Q: The target is a universal stress protein from Methanomassiliicoccales: MGERSKVLVCVDGSENSLRAVEFARDLLVPIDAYVTLLVVVTPMDCDYFMDRTAPVCDVNAIAEAKSRAAASLLTEAGVDHCLSALTGNPAEVILRVAARHDLVVMGRKGSGSSPAIALGGVAGQVSQNIKVPLLLVP

The starting minibinder is: MVINPKDMSKEEVQEALKEAMEAAEEDDDYVIVVPKVKKNWKKFLRRIVKIMEKKGDPGAEPLKKFLEKL

Structure prediction before any mutation:
């Protein structure tokens, strides 16, 4: 391993995901790492974000809106990063992308802030199947 | 809470996650670490412990003990 560590930070626009980014910022400032900010845009996001008169879902616009605060935090701290906007099922996408990274950081609760469903939600599904280290931030 | 799925069945992982999520409802910070350990991972883990200790997260101690076994 002769390259910088690659860290995947998953963002959904919620306060919970922003706390995960803040932890990653604090974690990575003293470490020479590169961050992929991942936003997974779902059909639900397209229904809420897009005006119903719009002809298509603007995935990149949604991803930029959801990640703006996170990107600002990393930029201000001097942490190298890029935005990756993908569509699909969040857990499946995260697991696929995670395989090319050394660490995954994400919020424990995500945008679904109801913990009543045991092992429900993206964090639970990712935790069950991930093959690289995962940090869930409350 | 530290979950190491490498040596666990899917059922064991699900039970551990269920217990961790229930504990997290009580007030614990929740950390899951999957140990496919390389040398560089100790640096990440040590840093995570320090941040958690600074925040007063009770999960720091179990993670510190896990790190000592690596």
């Amino acid at each position: 391993m002769g390259e910088r560590s690659k860290v995947l930070v998953c963002v959904d626009g919620s306060e919970n995901s922003l706390r995960a980014v803040e932890f990653a910022r604090d974690l990575l400032v003293p470490i020479d790492a590169y961050v992929t900010l991942l936003v997974v845009v779902t059909p639900m996001d397209c229904d809420y974000f897009m005006d119903r008169t719009a002809p298509v879902c603007d995935v990149n616009a949604i991803a930029e809106a959801k990640s703006r605060a996170a990107a600002s935090l990393l930029t201000e701290a001097g942490v190298d990063h890029c935005l990756s906007a993908l569509t699909g099922n969040p857990a499946e996408v995260i697991l696929r992308v995670a395989a090319r990274h050394d660490l995954v950081v994400m919020g424990r609760k995500g945008s679904g802030s109801s913990p009543a469903i045991a092992l429900g939600g993206v964090a639970g599904q990712v935790s069950q199947n991930i093959k690289v280290p995962l940090l869930l931030v409350p | 809470m530290v979950i190491n799925p490498k040596d666990m069945s899917k059922e064991e992982v699900q039970e551990a996650l269920k217990e961790a999520m229930e504990a997290a409802e009580e007030d614990d910070d929740y950390v899951i670490v999957v140990p496919k350990v390389k040398k560089n991972w100790k640096k990440f883990l040590r840093r995570i412990v320090k941040i958690m200790e600074k925040k007063g997260d009770p999960g720091a101690e179990p993670l510190k003990k896990f790190l000592e076994k690596l």

A: All structures and binding effects here are computed predictions that experiments would have to confirm.

Q: Binder L17, in the first helix, rests against target S127 and Q128. What does L17V do?

A: It is predicted to be beneficial, and becomes the current lead. Valine keeps both partners, while binder V13, M21 and D28 gain contacts with target Q128, L136 and K109, respectively. A smaller side chain may let the helix settle closer.

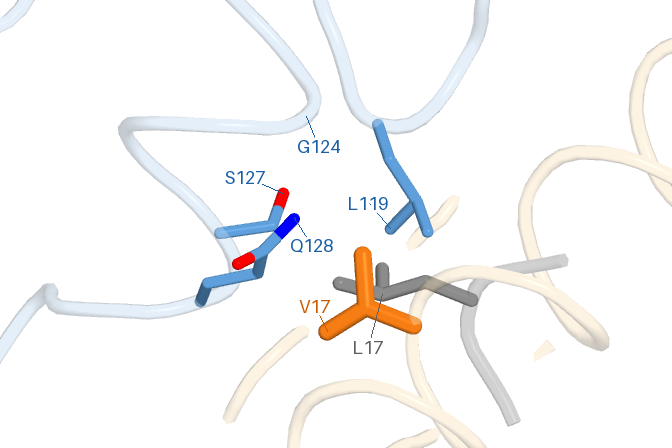
L17V is shown with the old side chain gray, the new one orange, and target L119, G124, S127 and Q128 blue. These views use one predicted model apiece and draw its polar contacts as dashes; the text goes by what most predictions agree on, which may be fewer bonds.

Q: What about Y30F, P35I and F44I? Binder Y30 touches target F23, L135, V137 and P138; P35 meets target residues 131–133; F44 meets target S5, L28 and I31.

A: The combination is predicted to be deleterious and is dropped. F30 keeps its partners, but I35 loses target P133 and I44 reaches only target L27. Thinner packing may be responsible.

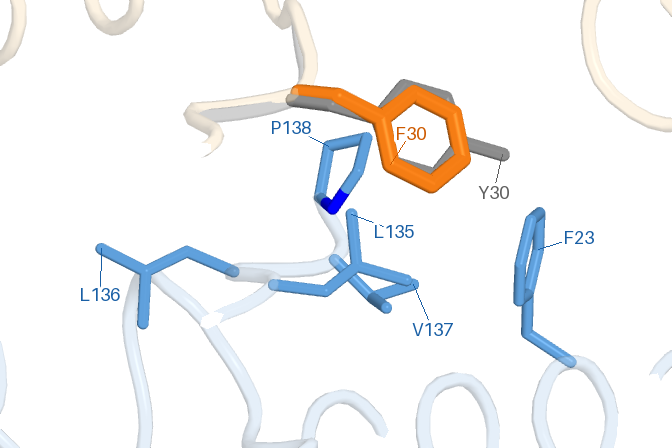
Y30F is shown with target F23, L135, V137 and P138.

Q: And Q14K, V17L and M21L? In the first helix, Q14 touches target Q128, V17 target S127 and Q128, and M21 target R108, A118 and L136.

A: This mutant is predicted to be strongly deleterious, so the current lead stays. L17 retains its contacts, but K14 and L21 touch only target L119, suggesting that the helix shifts.

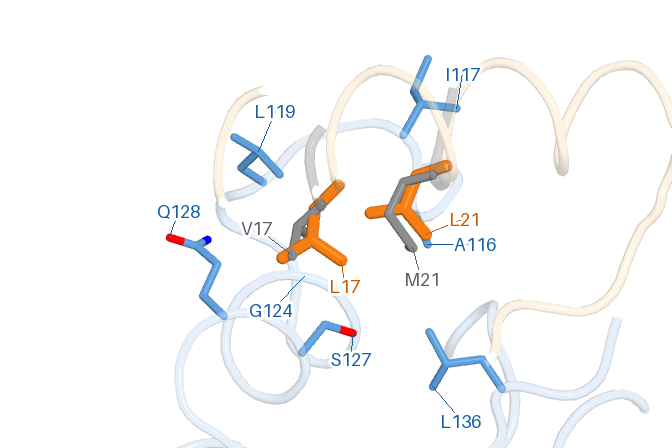
M21L and V17L appear beside target L119, S127, Q128 and L136.

Q: Binder D28 forms salt bridges with target R108 and K109, Y30 lies against the target patch including P138, and V31 pairs with target L136 through backbone hydrogen bonding. How do D28N, Y30L and V31I fare?

A: They are predicted to be deleterious together and are discarded. The backbone pairing survives, but uncharged N28 loses both salt bridges and L30 loses target P138. Either loss could matter.

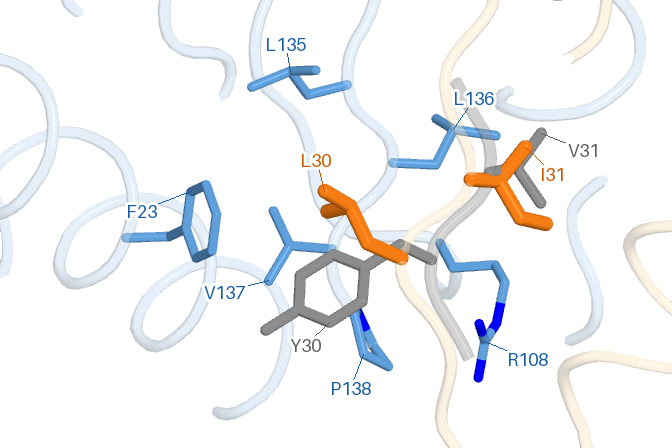
Y30L and V31I appear with target F23, R108 and L135 through P138.

Q: What happens with V13W, Q14R and M21F? Binder V13 and Q14 touch target Q128, while M21 meets target R108, A118 and L136.

A: The predicted effect is beneficial, and all three join the current lead. W13 hydrogen-bonds to the target S127 backbone and touches target Q128 and N129. F21 adds target A123 and G124, and binder K10 gains hydrogen bonds to target Q128 and N129. The rings probably cover this surface more fully, though no edit is isolated.

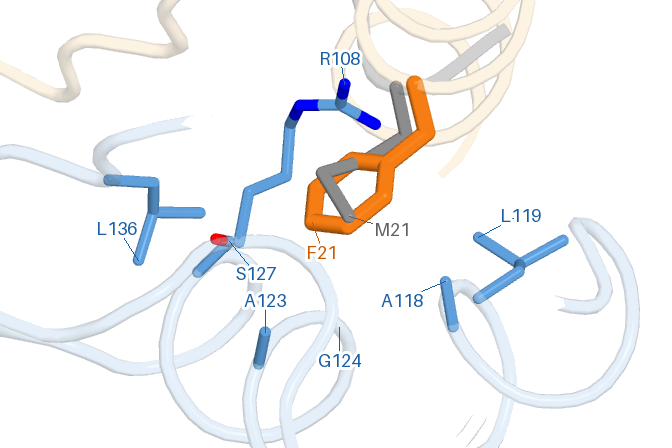
M21F is shown among target R108, A118, A123, G124 and L136.

Q: Binder F21 now lies across that largely nonpolar patch. What does F21H change?

A: It is predicted to be neutral, and F21 stays. Histidine keeps target A118 and A123 and hydrogen-bonds to target S127, which may offset the packing it loses.

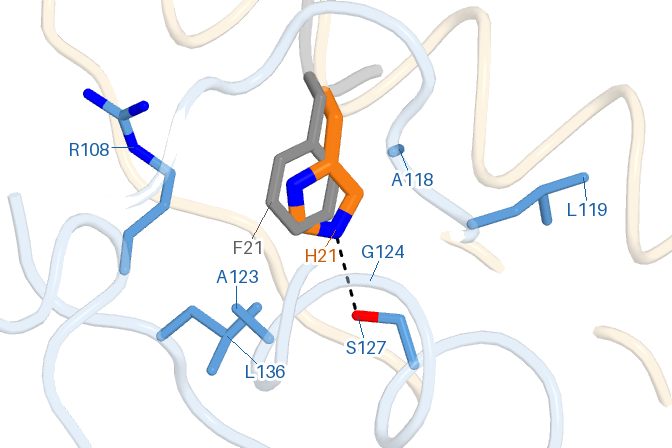
F21H is shown near target A118, A123 and S127.

Q: Binder D28, in a loop, pairs with target R108 and K109. What about D28L?

A: The edit is predicted to be deleterious and is not kept. Leucine only grazes target P138, and binder E25 also loses its salt bridge to target R108. Lost charge pairing is the likely cost.

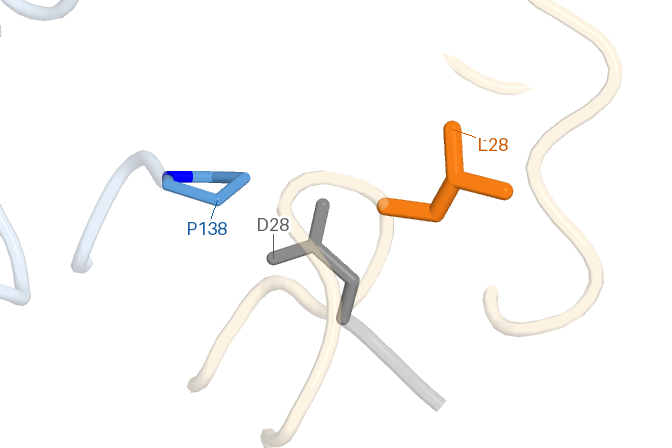
D28L appears near target P138, with the old binder overlaid on the new pose.

Q: And D28W, replacing the same salt-bridging aspartate?

A: This too is predicted to be deleterious, so D28 remains. Tryptophan hardly reaches target P138, and binder E25 and K55 lose salt bridges. Bulk seems a poor substitute for negative charge here.

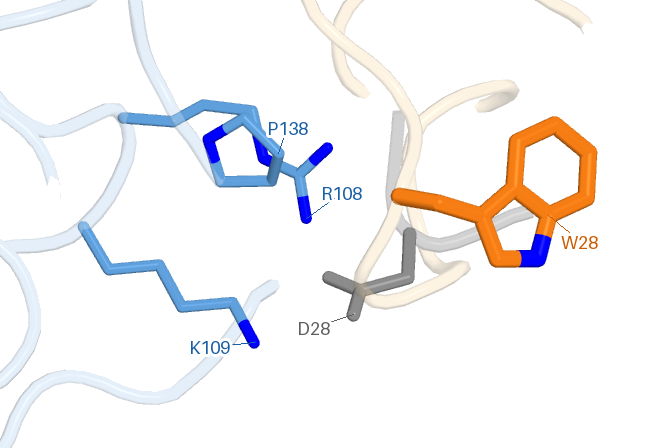
D28W is shown with target R108, K109 and P138.

Q: How about W13V, R14Q and D29E? Binder W13 engages target S127 through N129, R14 touches target Q128, and the D29 backbone hydrogen-bonds to target R108.

A: The set is predicted to be deleterious and is left behind. Positions 14 and 29 keep their contacts, but V13 touches only target Q128 and binder K10 loses its hydrogen bonds. Tryptophan may support that network.

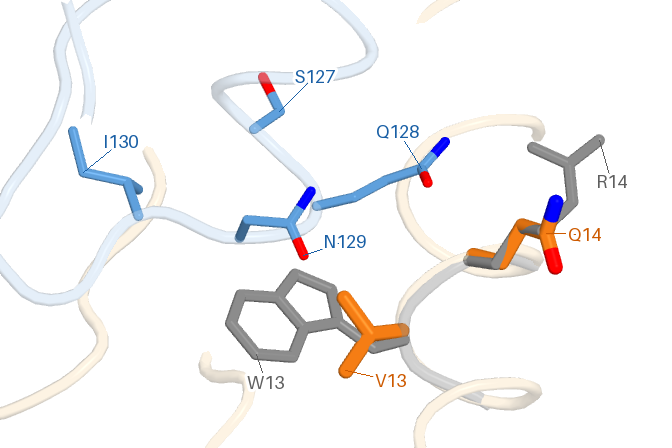
W13V and R14Q appear beside target S127, Q128 and N129.

Q: Binder P35 sits in a loop against target I130, K131 and V132. What does P35I do alone?

A: It is predicted to be strongly deleterious, so proline stays. Isoleucine merely brushes target P133, and binder F21 and E25 lose interactions with target R108. Proline's rigid ring may hold the loop in a shape that positions the wider interface.

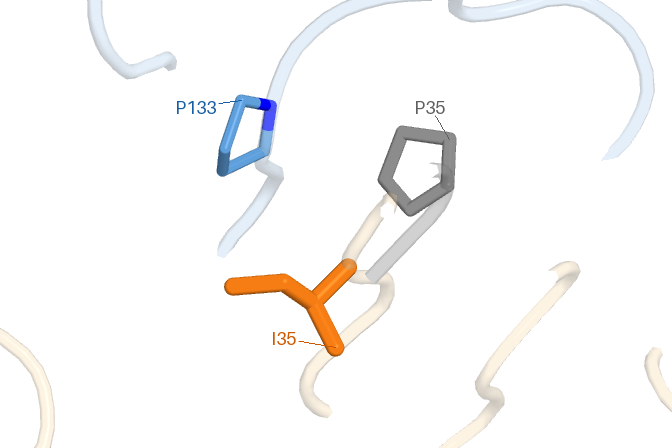
P35I appears near target P133, with the old binder overlaid on the new pose.

Q: What of D29E, W41F and F44L? The D29 backbone bonds to target R108. In the second helix, W41 touches target P133, and F44 touches target S5, V7, L27, L28, I31 and L103.

A: Predicted to be beneficial, this mutant becomes the current lead. E29 makes little contact, F41 keeps target P133, and L44 keeps target S5, L27 and L103. Binder K38 now reaches target D102 and P133, and N40 hydrogen-bonds to the target R4 backbone. Smaller hydrophobic residues may seat this helix better.

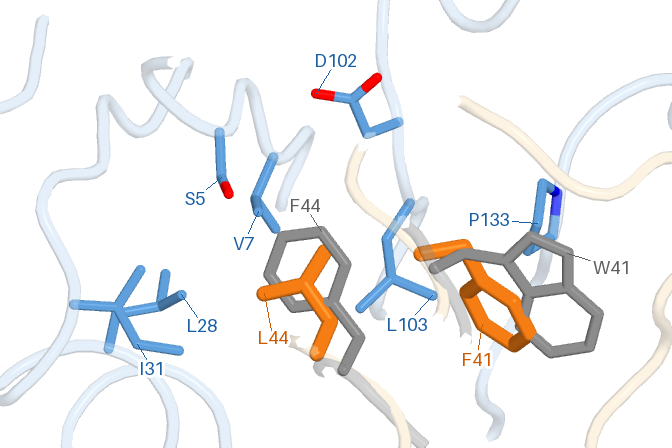
F44L and W41F are shown with target S5, D102, L103 and P133.

Q: Binder K10 hydrogen-bonds to target Q128 and N129, E22 touches target P115, and E29 grazes target R108 and P138. How do K10F, E22Q and E29D fare?

A: Their predicted effect is deleterious, and none is kept. D29 regains its backbone bond, but F10 loses both hydrogen bonds, Q22 leaves target P115, and binder W13 loses its contacts. Disruption around target Q128 probably outweighs the gain.

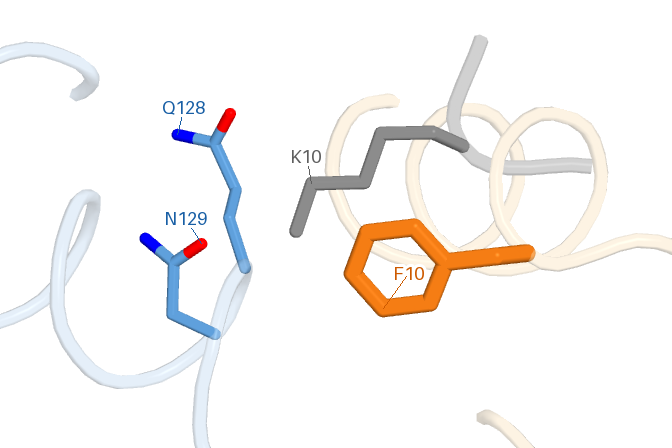
K10F is shown beside target Q128 and N129.

Q: And W13V, R14Q and K36E? Binder W13 engages target S127 through N129, R14 now hydrogen-bonds to target Q128, and K36 skims target K131 and P133.

A: This mutant is predicted to be deleterious, leaving the current lead unchanged. E36 stays peripheral, while V13 and Q14 still touch target Q128. Hydrogen bonds lost from binder positions 10, 13, 14 and 40 may explain it.

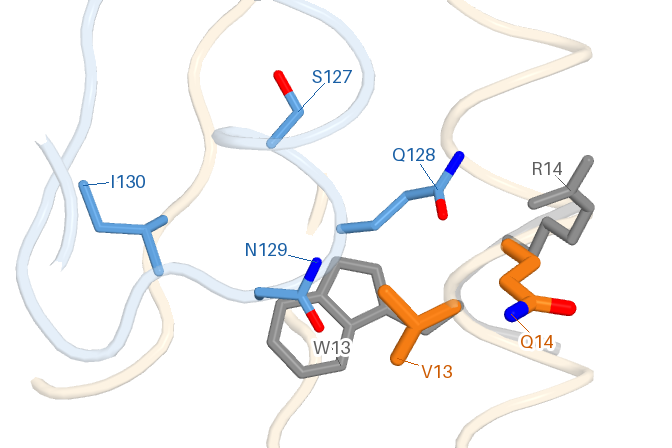
W13V and R14Q are shown against target S127 through I130.

Q: Binder M52, in the second helix, has no consistent partner on the target. What about M52L?

A: The prediction is neutral, and methionine stays. Leucine reaches target F23; the contacts don't explain why that brings no gain.

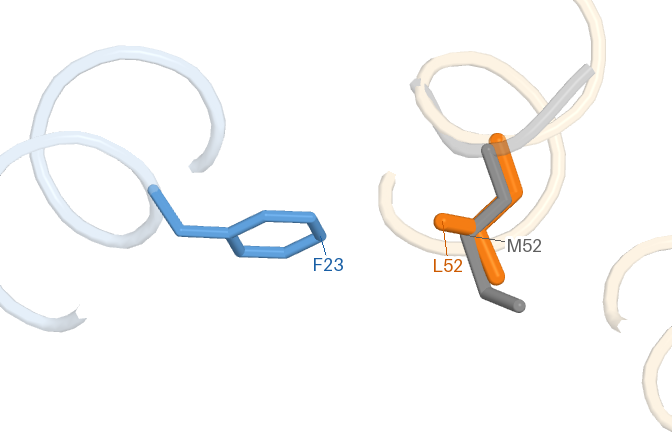
M52L is shown beside target F23.

Q: What follows from E22M, L44Q and I51V? Binder E22 touches target P115; L44 meets target S5, L27 and L103; I51 meets target F23, D26 and L27.

A: Together they are predicted to be strongly deleterious and are rejected. M22 keeps its partner, but Q44 and V51 both lose target L27. Polar glutamine and shorter valine probably cover this hydrophobic surface poorly.

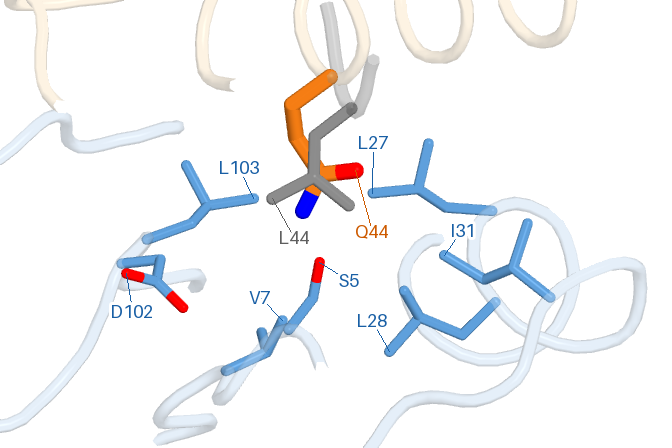
L44Q appears among target S5, L27 and L103.

Q: And Y30F, V33F and I48K? Binder Y30 touches target F23, L135, V137 and P138; V33 meets target S127 and pairs with the target L134 backbone; I48 touches target F23, L27 and L135.

A: The mutant is predicted to be strongly deleterious and is dropped. It cannot be placed reliably on the target, so its contacts are unknown. A buried charge at position 48 or crowding at position 33 is plausible, but speculative.

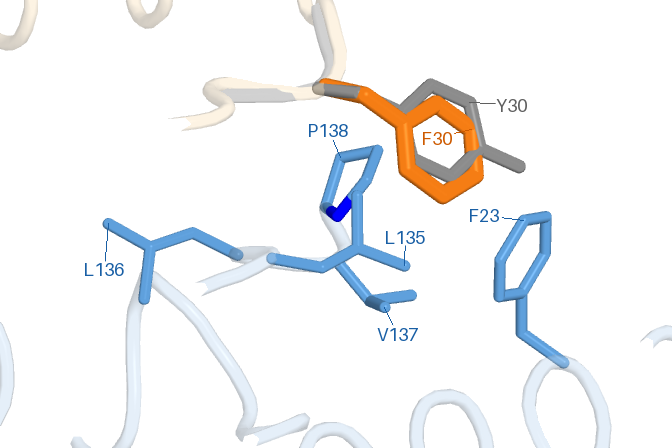
Y30F is drawn with target F23 and L135 through P138.

Q: Which design is best overall?

A: The one carrying V13W, Q14R, L17V, M21F, D29E, W41F and F44L, which is predicted to be far better than the start and has a confidently modelled interface: MVINPKDMSKEEWREAVKEAFEAAEEDDEYVIVVPKVKKNFKKLLRRIVKIMEKKGDPGAEPLKKFLEKL

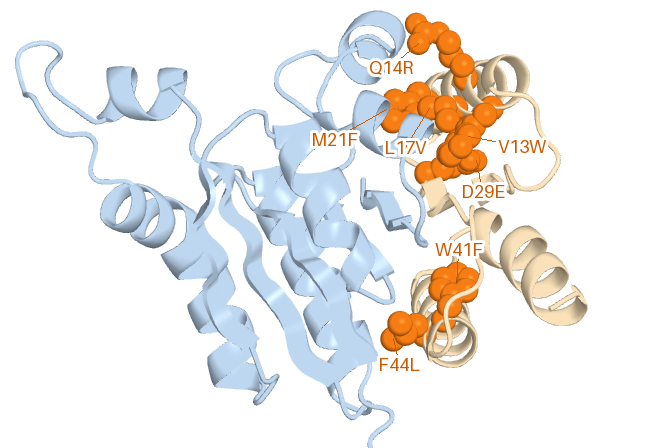
The final complex shows the target in pale blue, the binder in pale orange, and side chains changed from the start as orange spheres.

Q: What does this target want from a binder?

A: In the binder's first helix, the predictions favor K10, W13 and R14 hydrogen-bonding around target S127 through N129, a compact valine at 17, and a ring at 21 over target A118 and A123.

In the middle, they favor acidic D28 near target R108 and proline at 35. Binder V31 and V33 pair backbones with target L136 and L134, while Y30 covers the neighboring nonpolar patch.

In the second helix, they favor moderately sized hydrophobic residues: F41 on target P133, and L44, I48 and I51 around target L27.

They disfavor replacing D28 with a hydrophobic residue or P35 with isoleucine. Combined edits also argue, less directly, against removing K10 or W13 and against polar or charged side chains at binder positions 44 and 48.